Scientist: The target is pyrroloquinoline quinone biosynthesis protein PqqD, from the FCB group: MEKLEYAKGVVFRREPAGGILFNIDTGDLQVTEGVAFGICDMIDSGKNRAEILSELKKHYPEEQGLEQDLDDFIKELKEKGALV

The starting nanobody, numbered sequentially along its chain, is: EVQLVESGGGLVQPGGSLRLSCAASGRMLLLLKFGWFRQAPGKGRELVASIDDDDISRYYPDSVEGRFTISRDNAKRMVYLQMNSLRAEDTAVYYCAAVDSFRTAGDEYYWGQGTQVTVSS

Colleague: All structures and binding outcomes here are computed predictions, with nothing measured in an assay.

Scientist: The first candidate is L30F, in CDR1. What does the binder's Leu30 touch, and what happens?

Colleague: It rests against the target's Val35 and Tyr60. The mutation is expected to reduce affinity, and no reliable pose emerges. A rigid aromatic ring may fit this spot less well than leucine.

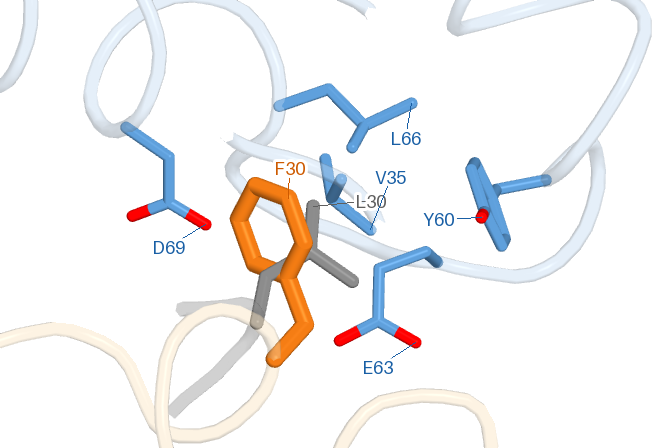
L30F is shown near the target's Val35 and Tyr60, with the old side chain gray, the new one orange and target residues blue. Throughout, dashed lines are the polar contacts of just the one model drawn; a bond that most other predictions lack is treated as absent in the text.

Scientist: What about F102L, R103K and T104I together in CDR3?

Colleague: Phe102 lies among the target's Leu21, Gln30, Thr32, Phe73, Glu76, Leu77 and Lys80. Arg103 makes a backbone hydrogen bond with target Val31 and a salt bridge with target Glu33, while Thr104 grazes target Leu29 and Gln30. Affinity is expected to fall. The pose is uncertain, and the three effects cannot be separated.

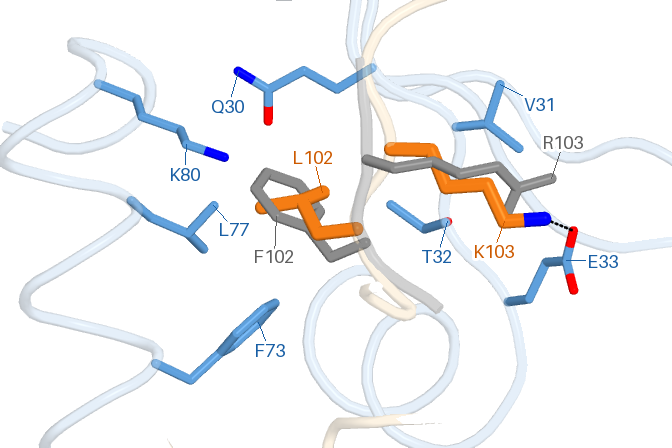
F102L and R103K are shown with the target's Val31, Glu33 and Phe73.

Scientist: And L30I with R103V?

Colleague: These replace the leucine on target Val35 and Tyr60 and the arginine paired with target Glu33. The pair is expected to reduce affinity, leaving no dependable pose. Valine cannot form a salt bridge, though the isoleucine could also contribute.

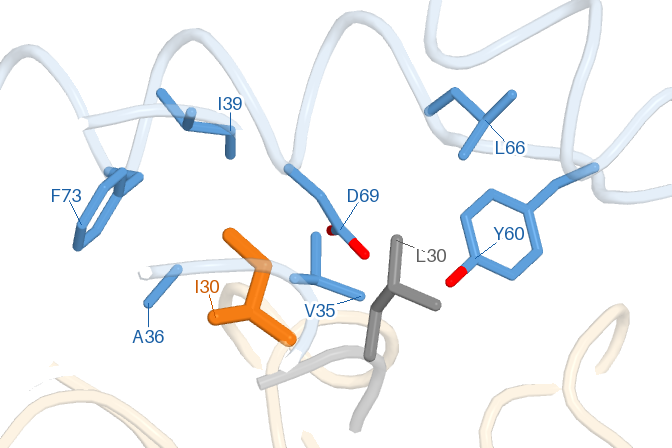
L30I is shown with the target's Val35 and Tyr60.

Scientist: What does F102S do alone?

Colleague: It removes the ring from the pocket around target Phe73 and Leu77. Lower affinity is expected, with an unresolved pose. A small, polar serine probably leaves that hydrophobic surface uncovered.

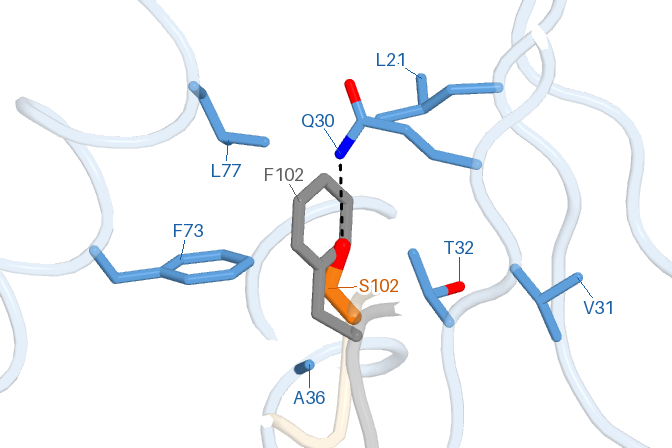
F102S is shown with the target's Leu21, Phe73 and Leu77.

Scientist: Suppose we combine L31G, S101M and F102T.

Colleague: The binder's Leu31 touches target Val35, Ala36 and Phe73, Ser101 hydrogen-bonds backbone to backbone with target Glu33, and Phe102 occupies the pocket. This candidate is expected to reduce affinity greatly. It has no trustworthy pose, but stripping two large hydrophobic side chains at once is a plausible cause.

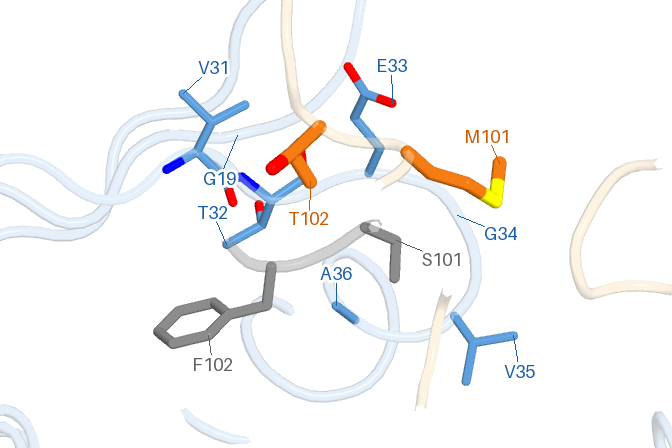
F102T and S101M are laid onto the earlier design's pose, near the target's Thr32 and Glu33.

Scientist: How about F102L with A105P?

Colleague: Phe102 is the pocket residue, and Ala105 makes a backbone hydrogen bond with target Leu29. Together the mutations are expected to enhance affinity, so both carry forward into the best design so far.

The pose shifts. Leu102 touches only target Gln30 and Phe73, and Pro105 exchanges the hydrogen bond for packing against target Leu29 and Val31. In CDR1, Leu29 gains target Glu63 and Leu30 gains target Ala36 and Asp69, while Met28 and Leu31 lose some contacts. Proline may stiffen CDR3 in a useful shape, but its effect is not isolated.

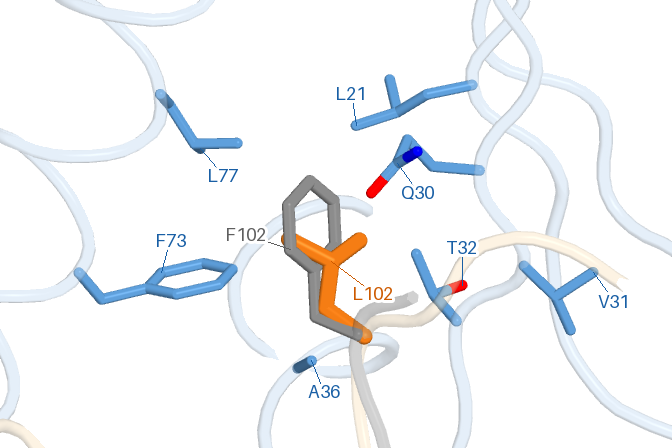
F102L is shown with the target's Gln30 and Phe73.

Scientist: What happens with G26M and R27P in CDR1?

Colleague: Gly26 skims target Asp69 and Asp72. Arg27 lies against target Asp69 and Phe73 and forms a salt bridge with target Glu76. The expected result is reduced affinity. Met26 only brushes that glutamate, and Pro27 meets the two aspartates. The lost bridge or a more constrained loop might outweigh a new bridge from binder Arg77 to target Asp72.

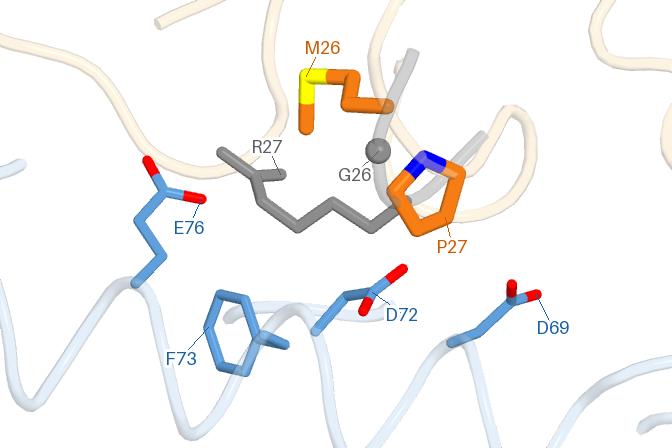
R27P and G26M are shown with the target's Asp69, Asp72 and Glu76.

Scientist: And L30I paired with T104S?

Colleague: Leu30 now contacts target Val35, Ala36, Asp69 and Phe73, and Thr104 hydrogen-bonds to target Gln30. These mutations are expected to lower affinity. In a shifted pose, Ile30 exchanges target Ala36 and Phe73 for Glu63 and Leu66, Ser104 lacks the hydrogen bond, and Pro105 leaves target Val31. Even conservative substitutions seem able to unsettle the fit.

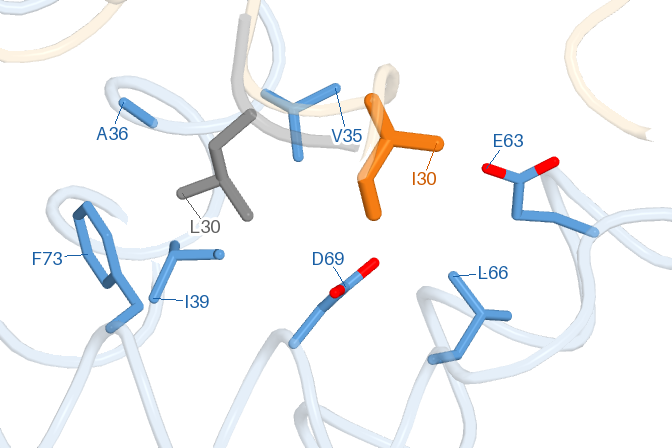
L30I is shown with the target's Val35, Glu63, Leu66 and Asp69.

Scientist: What about L30M and S101H?

Colleague: They replace that same leucine and the serine bonded to target Glu33's backbone. Affinity is expected to decline against the best design so far. His101 keeps the bond, while Met30 touches target Val35, Tyr60 and Leu66, leaving Ala36, Asp69 and Phe73. That repacking may be less snug, though either mutation could be responsible.

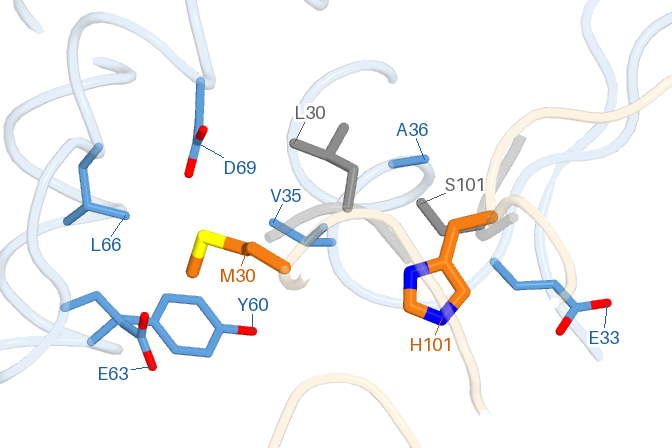
L30M and S101H are shown with the target's Glu33, Val35, Tyr60 and Leu66.

Scientist: How does G26M fare with L102R?

Colleague: Gly26 is at the edge near target Asp69 and Asp72, and Leu102 sits against target Gln30 and Phe73. A large reduction in affinity is expected, without a credible pose. I suspect the cost of burying a charge in the pocket, close to target Lys80, although Met26 is also present.

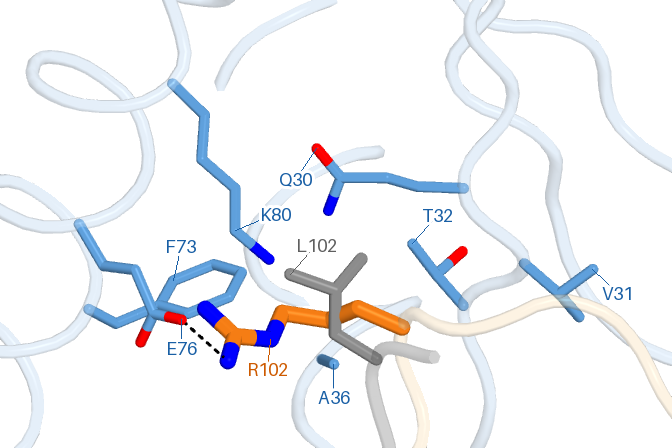
L102R is shown with the target's Gln30, Phe73 and Lys80.

Scientist: And L102M by itself?

Colleague: Here the leucine on target Gln30 and Phe73 is the only residue replaced. The mutation is expected to enhance affinity and joins the best design so far. Met102 keeps both contacts and adds target Thr32, Leu77 and Lys80. Its longer, flexible, uncharged side chain probably fills the pocket more fully.

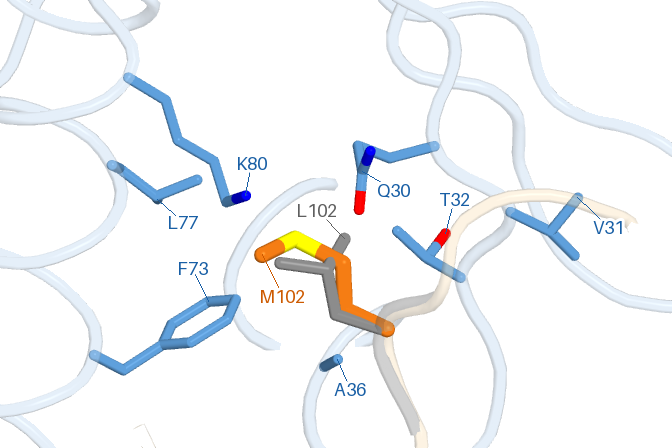
L102M is shown with the target's Thr32, Phe73, Leu77 and Lys80.

Scientist: What follows from M28G, D52S and D107E, one in each CDR?

Colleague: Met28 only grazes target Asp69, and neither binder aspartate has a steady target contact. The combination is expected to enhance affinity substantially, and all three are kept in the best design so far.

The new residues also make little or no contact, but the pose moves. Binder Leu30 gains target Glu63, and binder Leu31 gains target Val35 and Ala36. Arg27 loses its contacts, salt bridge included, so that bridge appears dispensable. Glycine might let CDR1 settle more comfortably, but no single mutation can take the credit.

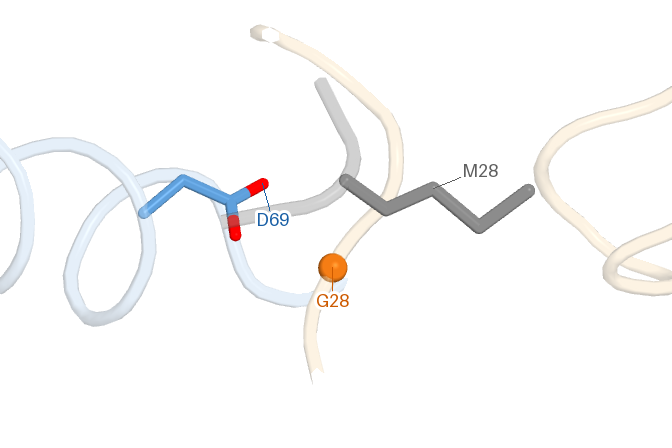
M28G is shown beside the target's Asp69.

Scientist: What about L30I, R103Y and T104I?

Colleague: Leu30 now touches target Val35, Glu63 and Asp69. Arg103 still holds target Val31 and Glu33, and Thr104 bonds to target Gln30. This set is expected to reduce affinity. Ile30 trades target Val35 for Leu66, Tyr103 keeps the backbone bond but replaces the salt bridge with a hydrogen bond, and Ile104 cannot bond through its side chain. Any of these losses could matter.

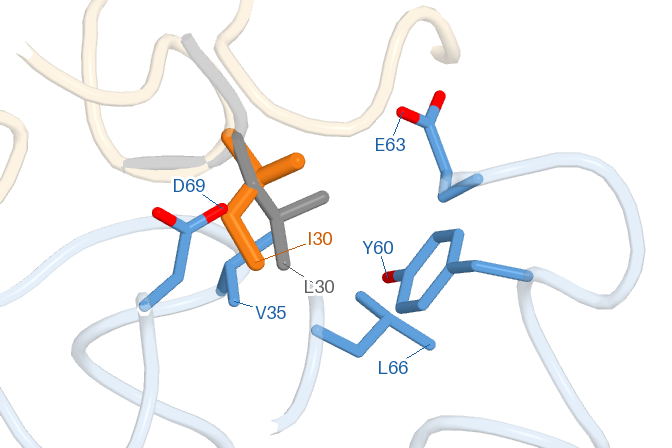
L30I is shown with the target's Val35, Glu63, Leu66 and Asp69.

Scientist: And L30E, L31Y and R103L?

Colleague: Both binder leucines cover target Val35, with Leu31 also on target Ala36 and Phe73, and Arg103 pairs with target Glu33. Affinity is expected to drop sharply, and the pose is undetermined. Glu30 would face the acidic target residues Glu63 and Asp69, tyrosine could crowd the patch, and Leu103 cannot make the salt bridge.

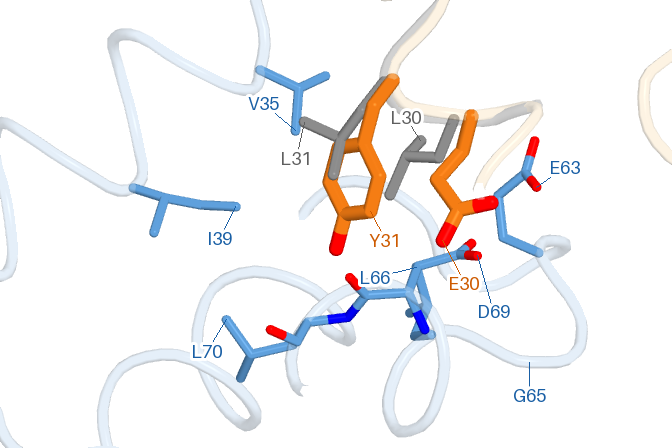
L31Y and L30E are laid onto the earlier design's pose, near the target's Val35, Glu63 and Asp69.

Scientist: What does L30S do alone?

Colleague: It shortens the side chain lying on target Val35, Glu63 and Asp69. That is expected to reduce affinity severely, with no reliable pose. Considered alongside L30F, it suggests that this site needs hydrophobic bulk of a particular shape.

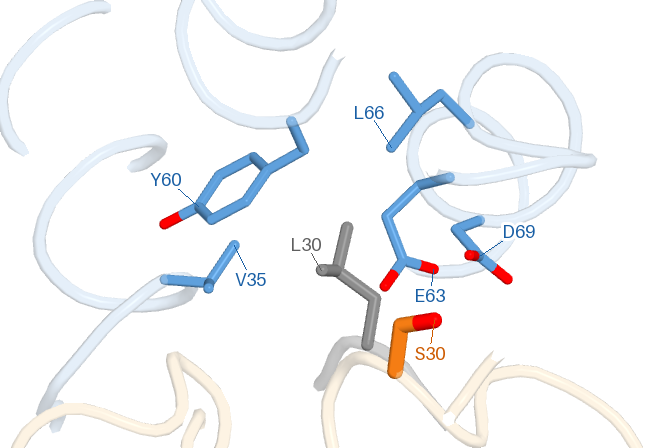
L30S is laid onto the earlier design's pose, near the target's Val35, Glu63 and Asp69.

Scientist: How about D54S in CDR2?

Colleague: Asp54 rests against target Tyr60. A steep loss of affinity is expected. Ser54 still touches that tyrosine, so the contacts do not explain the result.

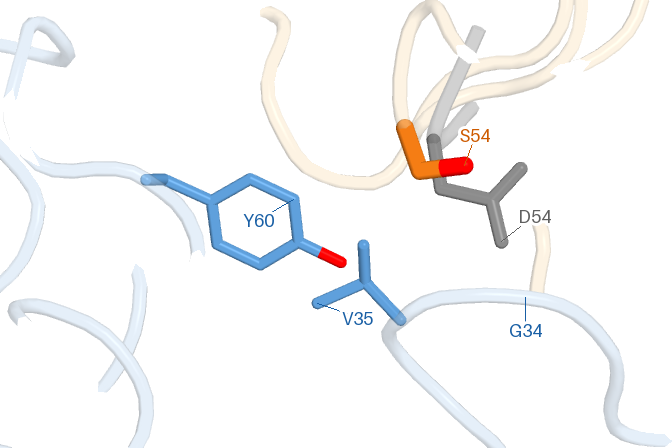
D54S is shown with the target's Gly34, Val35 and Tyr60.

Scientist: And S101W?

Colleague: Ser101 lies against target Glu33, and their backbones share a hydrogen bond. The mutation is expected to reduce affinity considerably. Trp101 reaches target Gln30, Ala36, Phe73 and Leu77 and hydrogen-bonds to target Glu76, but the backbone bond disappears. Binder Lys33 also loses its salt bridge to target Glu33, and Met102 leaves target Thr32. The ring seems to intrude on the pocket, displacing more valuable interactions than it adds.

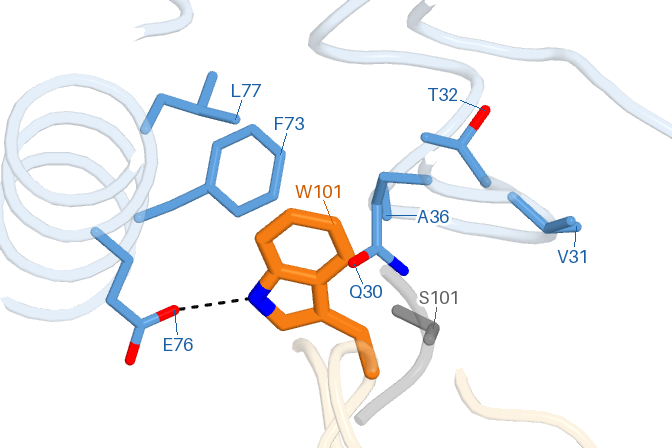
S101W is shown with the target's Gln30, Phe73, Glu76 and Leu77.

Scientist: What happens with L31V, K33G and R103K?

Colleague: Leu31 covers target Val35, Ala36 and Phe73, while the binder's Lys33 and Arg103 both form salt bridges with target Glu33. Much lower affinity is expected, and the pose is unclear. Less hydrophobic coverage and the removal of one charged partner are both plausible contributors.

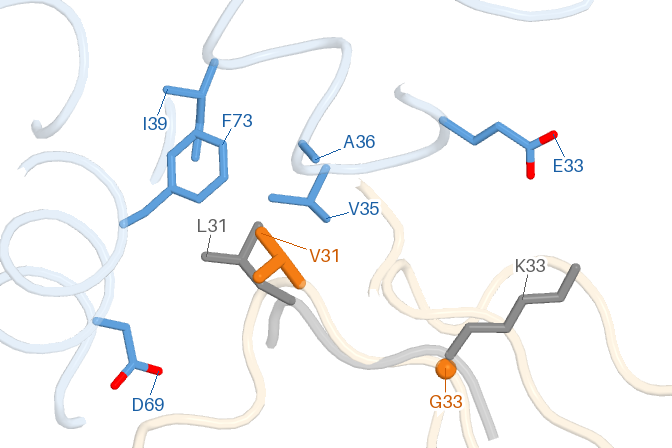
L31V and K33G are shown with the target's Glu33, Val35, Ala36 and Phe73.

Scientist: And L30Y, S101E and R103G?

Colleague: These replace the leucine on target Val35 and two residues gripping target Glu33. The candidate is expected to reduce affinity heavily and yields no dependable pose. Adding a negative charge beside that glutamate while removing a positive one is probably unfavorable, and Tyr30 may fit poorly too.

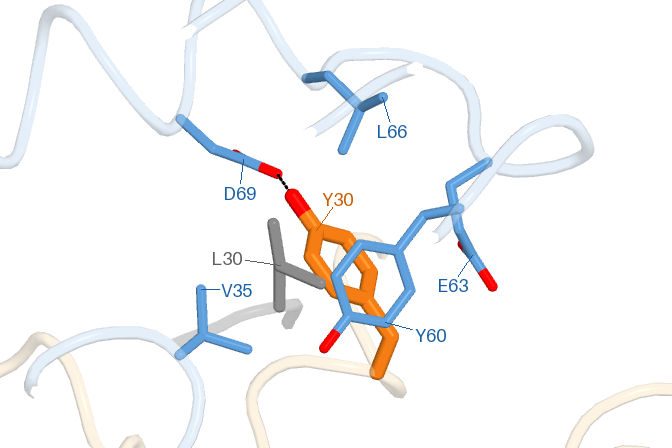
L30Y is shown with the target's Val35, Glu63 and Asp69.

Scientist: Which design is best overall?

Colleague: The one carrying M28G, D52S, F102M, A105P and D107E. Its interface is confidently modelled, and it is expected to enhance affinity greatly over the start. Its sequence is: EVQLVESGGGLVQPGGSLRLSCAASGRGLLLLKFGWFRQAPGKGRELVASISDDDISRYYPDSVEGRFTISRDNAKRMVYLQMNSLRAEDTAVYYCAAVDSMRTPGEEYYWGQGTQVTVSS

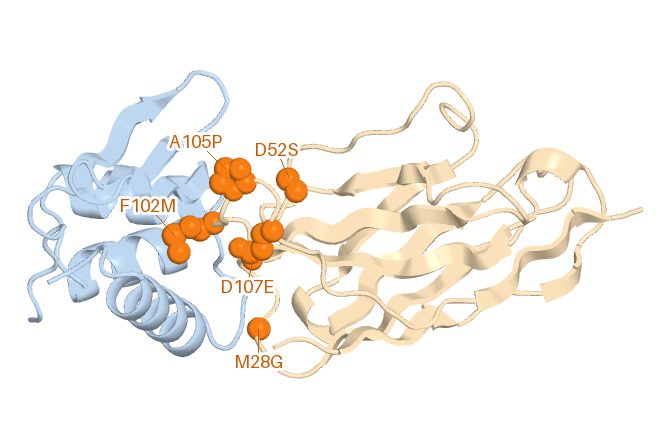
The final complex is shown with the target pale blue, the binder pale orange and the side chains that differ from the start as orange spheres.

Scientist: What does this target want from a binder?

Colleague: The predictions favor two hydrophobic anchors. One is the binder's Leu30 and Leu31 over target Val35. The other is a sizeable nonpolar residue at binder position 102, in the pocket by target Phe73 and Leu77, where methionine does better than leucine.

They also favor backbone hydrogen bonds from binder Ser101 and Arg103 to target Glu33 and Val31, with the positive charges of binder Lys33 and Arg103 on that glutamate. Thr104 bonds to target Gln30, and Pro105 covers target Leu29 and Val31. Elsewhere, binder Asp53 bonds to target Val35's backbone, framework Asn74 bonds to target Glu63, and Asp54 is worth keeping beside target Tyr60.

On the binder, the predictions argue against serine or an aromatic ring at 30, small polar or charged residues at 102, tryptophan at 101 and, less certainly because it never changes alone, replacing Arg103.